How does a binder cover a patch of greasy side chains when the surface around it is charged? This site on N-acetylglutamate synthase from Actinomycetes sets aromatic and aliphatic residues on β-strands, with arginines among them and aspartate-rich loops alongside. The binder here is a nanobody (VHH). All structures and binding outcomes below are computed, with no measured affinities behind them.

Target sequence: MINYDGRRFRNPADDDGVIARYHQRGDLVWAYFAGGPVRRGAATGVCERDGVLRLAYTMVLADGAVIAGHTRTTPEHTEHGVLRLREEWERYGSDSATGVSYLEEVR

Starting nanobody: EVQLVESGGGVVQPGGSLRLSCAASGFTFSSYSMYWYRQAAGIERELIASIASNGYIEYADSVKGRFTISRDNSENTMYLQMNSLRAEDTGLYYCVKAKFRGSSFFFGGFKGHWGQGTLVTVSS

Here is the predicted structure of the unmutated complex.
């Protein structure tokens, strides 16, 4: 079982420095993130036994937009052993869409 | 006055290839991440490929290995090379400009301007 507590992640496509900081107690997982166009963001959800996360998220953007969505996050290991998170995301509202993105652990 | 004009859509048989183009104007193209989205009838829009202003590229699993995104900043044009096309690739393909300068792809990035779309139909 993967423990996310105290771990930090970034999207390698994101050069604006957004860092997501994860916390965990039992199966409860939450995260905070900010940077670049993101004034403040948060995610909350559960960690399944195989380390898969089901999270809902919100964030406020630099222009004042309020965004909500959810993800199913699958942990993956790269060839170099770095923890990589494959996120199947859905964004609600006027910017609604689905997609896949990746986060990689920092340090 | 941001304009994004997609072209290159059409009808093709399964296994065939198409190359989409997106001509951009009205902004500093090289400073923005760009996306291809597609939408099949009755389905939410799907992010299928992204190319950051810093050159980082991501693909949806459904197209990885078959589609290639690229950009030519000197011609203000983004491309999508689509190979080994399947019936499920049928849909309206949109060129999308990021909302903010730079490369911010957190949860799929933030979309600003959308083109009108170019239709791709894959049928036997």
């Amino acid at each position: 079982m993967i423990n996310y507590d105290g771990r930090r992640f970034r999207n390698p496509a994101d050069d604006d420095g957004v860092i997501a900081r994860y916390h965990q107690r039992g199966d409860l997982v939450w995260a905070y993130f900010a940077g670049g166009p993101v004034r403040r963001g948060a995610a909350t959800g559960v960690c399944e036994r195989d380390g898969v996360l089901r999270l809902a998220y919100t964030m406020v953007l630099a222009d004042g937009a309020v965004i909500a969505g959810h993800t199913r996050t699958t942990p993956e290991h790269t060839e170099h052993g770095v923890l990589r998170l494959r996120e199947e995301w859905e964004r609600y509202g006027s910017d609604s869409a689905t997609g896949v993105s990746y986060l990689e652990e920092v340090r | 006055e941001v304009q994004l004009v997609e072209s290159g859509g059409g009808v093709v048989q399964p296994g065939g290839s198409l190359r989409l183009s997106c001509a951009a104007s009205g902004f500093t193209f090289s400073s923005y991440s760009m996306y291809w989205y597609r939408q099949a009838a009755g389905i939410e829009r799907e992010l299928i490929a992204s190319i950051a202003s810093n050159g980082y590229i991501e693909y949806a699993d459904s197209v990885k290995g078959r589609f290639t995104i690229s950009r030519d900043n000197s011609e203000n044009t983004m491309y999508l090379q689509m190979n080994s096309l399947r019936a499920e690739d049928t849909g309206l393909y949109y060129c999308v400009k990021a909302k903010f300068r730079g490369s911010s792809f957190f949860f799929g990035g933030f979309k600003g301007h959308w083109g009108q779309g170019t239709l791709v139909t894959v049928s036997s």

Numbering runs sequentially along each chain and follows no antibody scheme. At the start, the binder's CDR3 loop lays several phenylalanines on the target, while its framework residues R45 and L47 make backbone hydrogen bonds with target T98. Every mutation is in the binder, and each mutant is compared with the parent sequence, meaning the best design so far.

After F105E+F106E in CDR3, how well does the nanobody bind?

Result: Less well than before, the prediction says. In the parent, F105 rests on target A13 and F106 sits against target V18, A20, F33 and L103. The mutant cannot be placed reliably on the target. Carboxylates probably suit this nonpolar surface poorly, though the two mutations are not separated here.

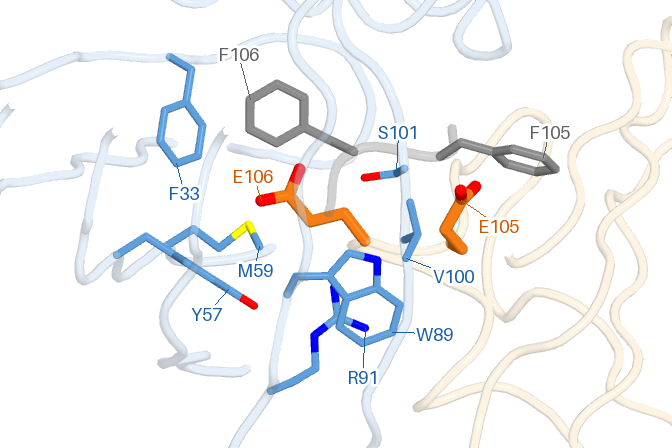
F105E+F106E laid onto the parent's pose near target F33, Y57 and W89, with old side chains gray, new ones orange and target residues blue. Throughout, dashed lines are the polar contacts of just the one model drawn; the description keeps to bonds found in a majority of the models.

Does S103N+G109Q in CDR3 help or harm binding?

Result: Neither, really, as modelled. S103 hydrogen-bonds to target D15 through its backbone, whereas N103 has no stable partner. Q109 trades glycine's backbone bond to target R91 for contact with target W89 and a bond to the backbone of target V100. Gains and losses may cancel, and the parent sequence stays.

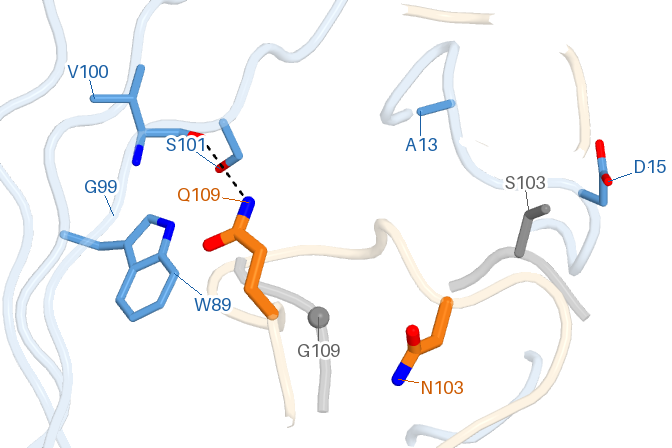
S103N+G109Q, with target D15, W89 and V100.

Does F105W in CDR3 raise binding?

Result: It doesn't; predicted binding is flat. Phenylalanine touches target A13 and bonds through its backbone to target N11, while tryptophan simply leans on N11. The larger ring seems to offer no net advantage.

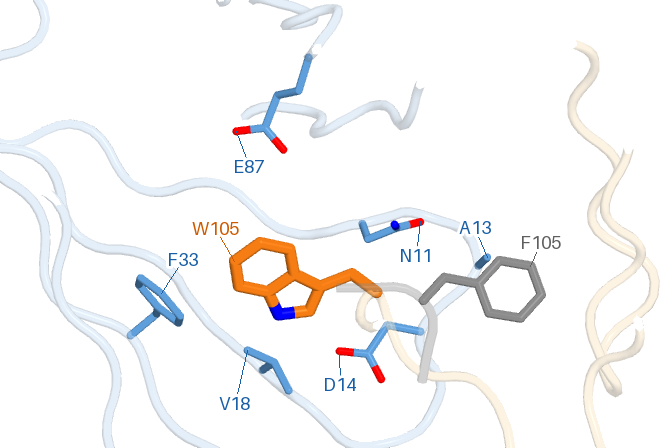
F105W, with target N11, A13 and D14.

How does the nanobody fare with S103P+F106P in CDR3?

Result: It is expected to bind less well. The parent uses the S103 backbone to hold target D15 and the F106 ring to cover the patch around target F33, but no dependable arrangement emerges for the mutant. Proline removes a backbone NH and restricts the loop's shape, so either effect, or the missing ring, could be responsible.

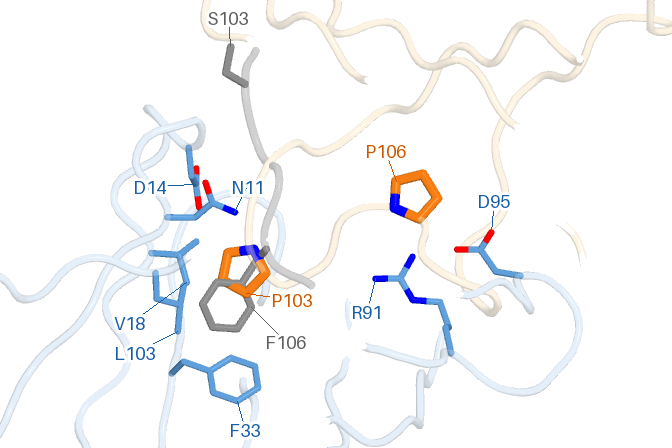
S103P+F106P laid onto the parent's pose, with target D14, V18 and F33.

Is F110K in CDR3 a help or a harm?

Result: A harm, by prediction. F110 lies against target P37, V38, M59, L61 and R91, and with lysine the binder's placement becomes uncertain. A positive charge is probably unwelcome among nonpolar side chains and next to an arginine.

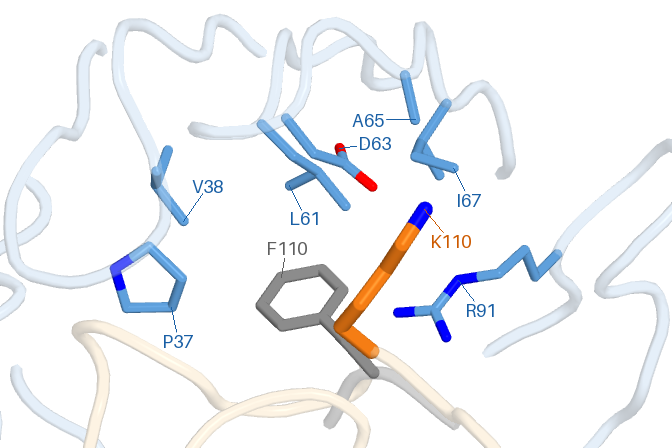
F110K laid onto the parent's pose, with target P37, V38, L61 and R91.

Does E58Q+S103M, in CDR2 and CDR3 respectively, raise binding?

Result: It does in the model, and this mutant becomes the parent sequence. Residue 58 only grazes the target around N11 and Y102, before and after. M103 keeps a backbone bond to target D15, and binder E44 gains hydrogen bonds to target S96 and A97. The local contacts do not explain the improvement, and neither mutation can be credited alone.

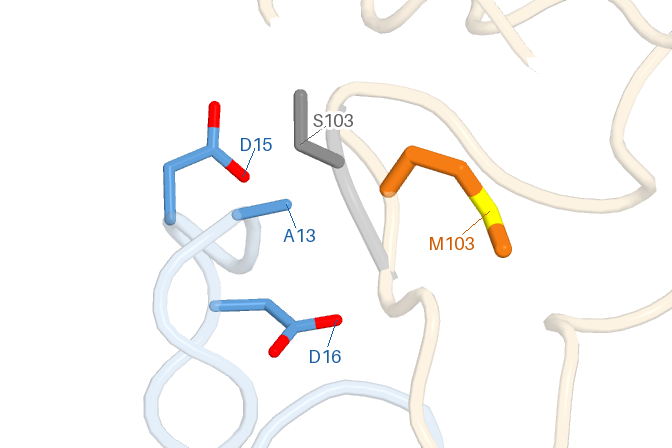
S103M, with target A13, D15 and D16.

After S104R+F106E in CDR3, how well does the nanobody bind?

Result: Far less well, according to the prediction. In the parent, S104 bonds to target D14 and D16 and touches target P37, while F106 covers the hydrophobic patch. The mutant has no trustworthy bound position. Arginine might seem suited to the acidic loop, but any benefit may be swamped by the charge at 106, which an earlier losing mutant shares.

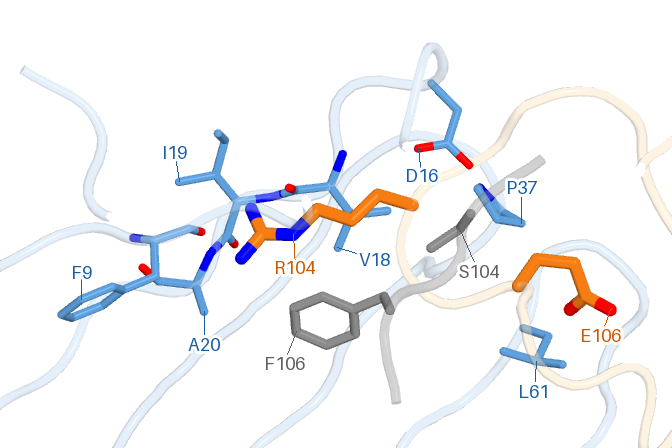
S104R+F106E laid onto the parent's pose, with target D16, V18, A20 and P37.

Does K111P in CDR3 help or harm binding?

Result: It helps greatly, as computed, and joins the parent sequence. K111 bonds to the backbone of target D95 but holds its positive charge close to target R91. Proline instead rests against that arginine. Relief of repulsion is the likely reason, perhaps aided by a stiffer loop, and the gain comes despite some lost contacts, including that of binder F110 with R91.

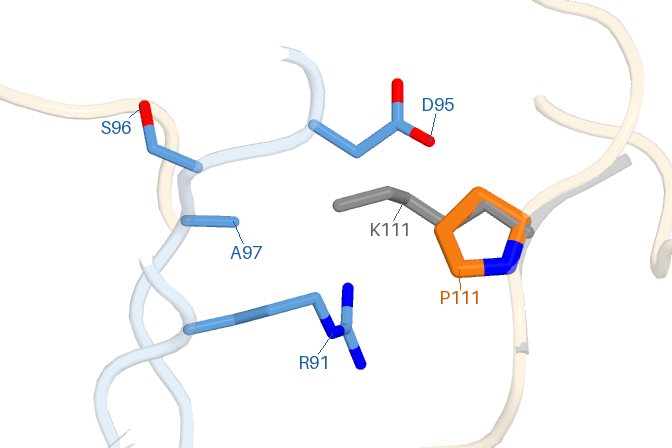
K111P, with target R91, D95, S96 and A97.

Does F105L in CDR3 strengthen binding?

Result: It doesn't; modelled binding is level, and F105 stays. Leucine preserves both the contact with target A13 and the backbone bonds to target N11 and D14. Together with the tryptophan mutant, this suggests that the exact shape of this hydrophobic side chain matters little.

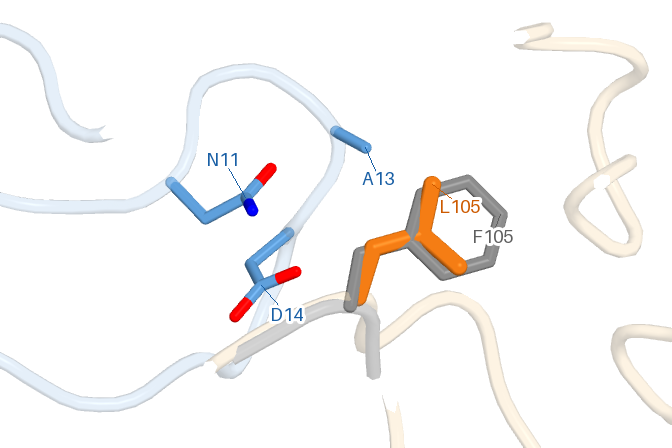
F105L, with target N11, A13 and D14.

With F100L+F105K in CDR3, how well does the nanobody bind?

Result: Less well than its parent, in the model. F100 spans target P37, L61, A62 and D63, of which leucine reaches only P37 and D63. K105 still touches target A13 and bonds to target N11, but loses the backbone bond to target D14. The thinner packing, the lysine or both may account for the decline.

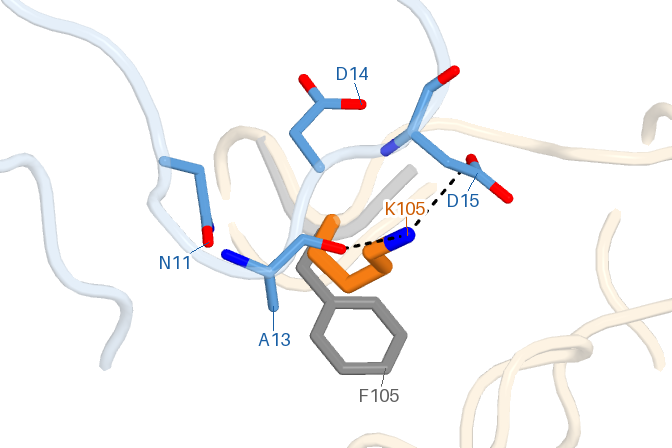
F105K, with target N11, A13, D14 and D15.

Is G109Y in CDR3 good or bad for binding?

Result: Bad, by a large predicted margin. The backbone bond to target R91 survives, but binder R45 loses a bond to target T98, and binder M103 and S104 lose their packing against target D15 and P37. CDR2 meanwhile gains contacts. Since glutamine was tolerated here in a double mutant, glycine seems dispensable, but a bulky, rigid ring may shift how the binder sits.

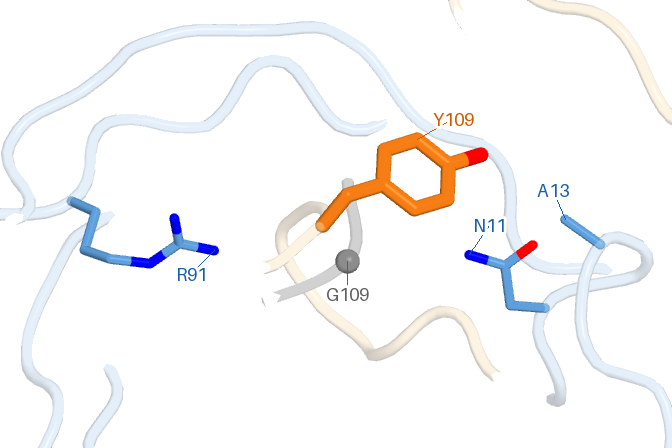
G109Y, with target N11, A13 and R91.

Does Q58I+F107W, in CDR2 and CDR3 respectively, raise binding?

Result: It doesn't; computed binding is about the same. I58 settles against target V100 and Y102, whereas glutamine hardly engages the target. W107 keeps much of phenylalanine's pocket and adds a hydrogen bond to target E87, but gives up target M59 and W89. Lost framework contacts with target T98 may offset the gains, and neither mutation is kept.

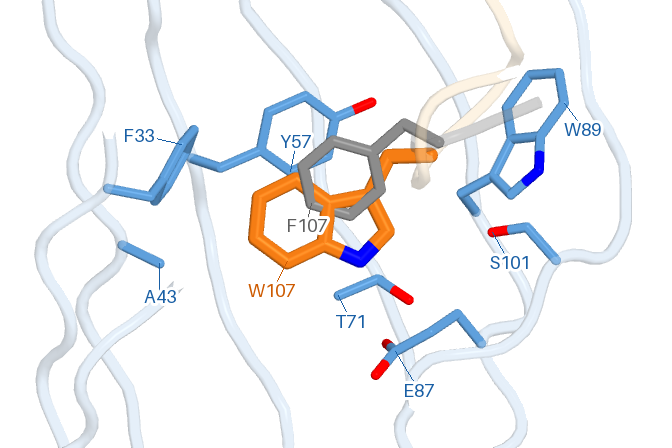
F107W, with target F33, Y57, T71 and E87.

After S104Y in CDR3, how well does the nanobody bind?

Result: Better than before, by prediction, so the parent sequence takes this mutation. In the preceding design, serine touches only target P37. Tyrosine extends across target D14, D15, G17, G36 and P37, and binder P111 and W114 gain contact with target D95. A broad ring with a polar tip plausibly suits the space between these target loops.

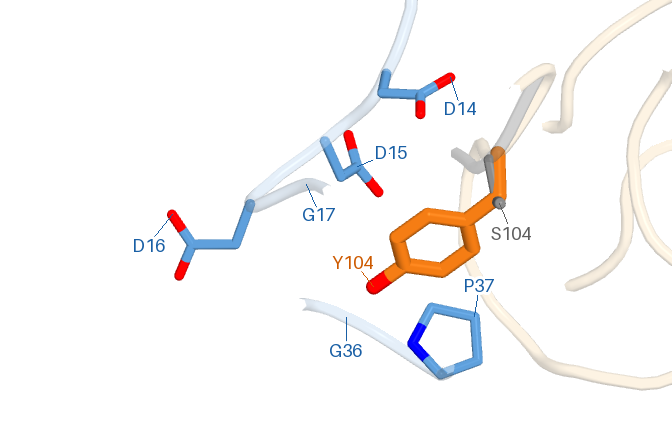
S104Y, with target D14, D15, G17, G36 and P37.

Does Q58S in CDR2 help or harm binding?

Result: Neither, as far as the model shows. Glutamine just brushes target N11 and A13, and serine makes no lasting contact, so there seems little to lose. Q58 stays.

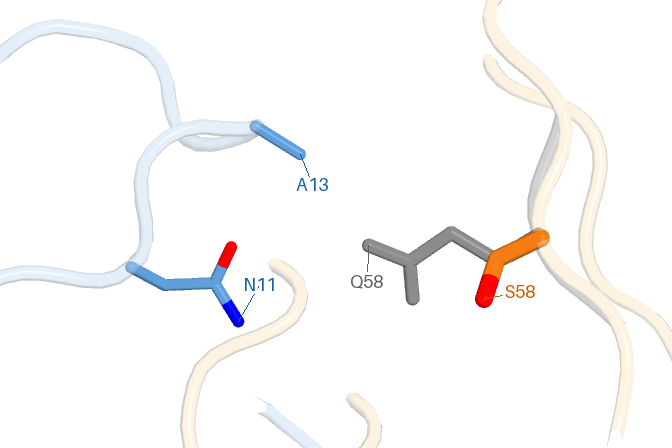
Q58S, with target N11 and A13.

Does F110V in CDR3 improve binding?

Result: It doesn't; predicted binding holds steady, and F110 stays. Of target P37, V38, M59 and L61, valine retains only L61. Binder F106 takes over the others while leaving target F33 and L103. This rearrangement may explain why a small nonpolar residue is tolerated where lysine is not.

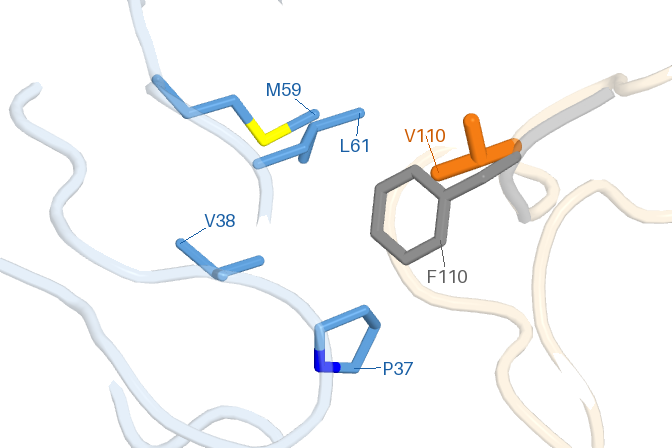
F110V, with target P37, V38, M59 and L61.

How well does the nanobody bind after F107V in CDR3?

Result: About as well as before, in the prediction, and the parent sequence is unchanged. Valine keeps target Y57 and W89 but no longer reaches target T71 and E87, while binder F106 picks up target M59. The remaining hydrophobic contact appears to suffice.

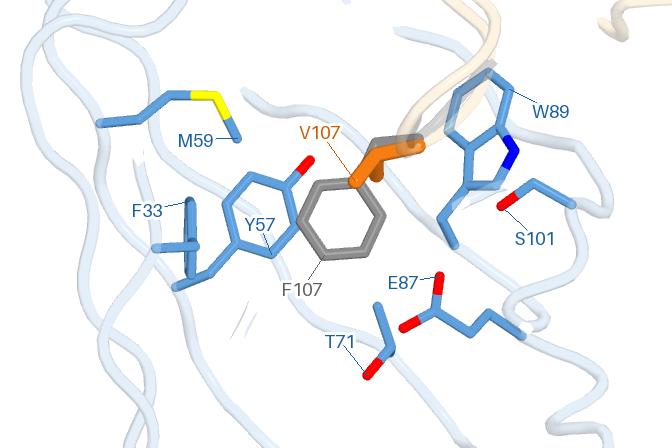
F107V, with target Y57, T71, E87 and W89.

Which design ranks highest overall? It is E58Q+S103M+S104Y+K111P, predicted to bind far better than the start, with a confidently modelled interface.

Final nanobody: EVQLVESGGGVVQPGGSLRLSCAASGFTFSSYSMYWYRQAAGIERELIASIASNGYIQYADSVKGRFTISRDNSENTMYLQMNSLRAEDTGLYYCVKAKFRGMYFFFGGFPGHWGQGTLVTVSS

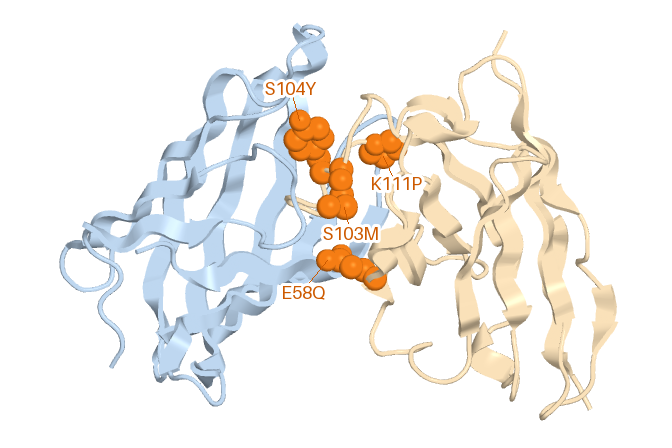
The whole final complex, with the target pale blue, the binder pale orange and side chains that differ from the start as orange spheres.

What, then, does this target want from a binder? The predictions favor a hydrophobic CDR3 core, with F106 on target V18, F33 and L103, F107 against target Y57 and W89, and F110 and F100 around target P37 and L61. Binder positions 107 and 110 each accept valine singly, and 105 accepts leucine or tryptophan.

At the rim, the predictions favor tyrosine at binder 104 and an uncharged proline at 111, beside target R91. The backbone of binder residues 103, 105 and 106 bonds to the target's acidic loop, and binder R45 and L47 pair with target T98. Salt bridges join binder D61 to target R86 and binder K99 to target D63, though no mutant tests them. Q58 and M103 are favored as a pair, with position 58 appearing permissive.

The models argue against a positive charge at binder 110 or 111 and a bulky ring at 109. Less certainly, because the mutations come in pairs, they also disfavor glutamate or proline at 106, proline at 103, a charge at 105 and a smaller side chain at 100.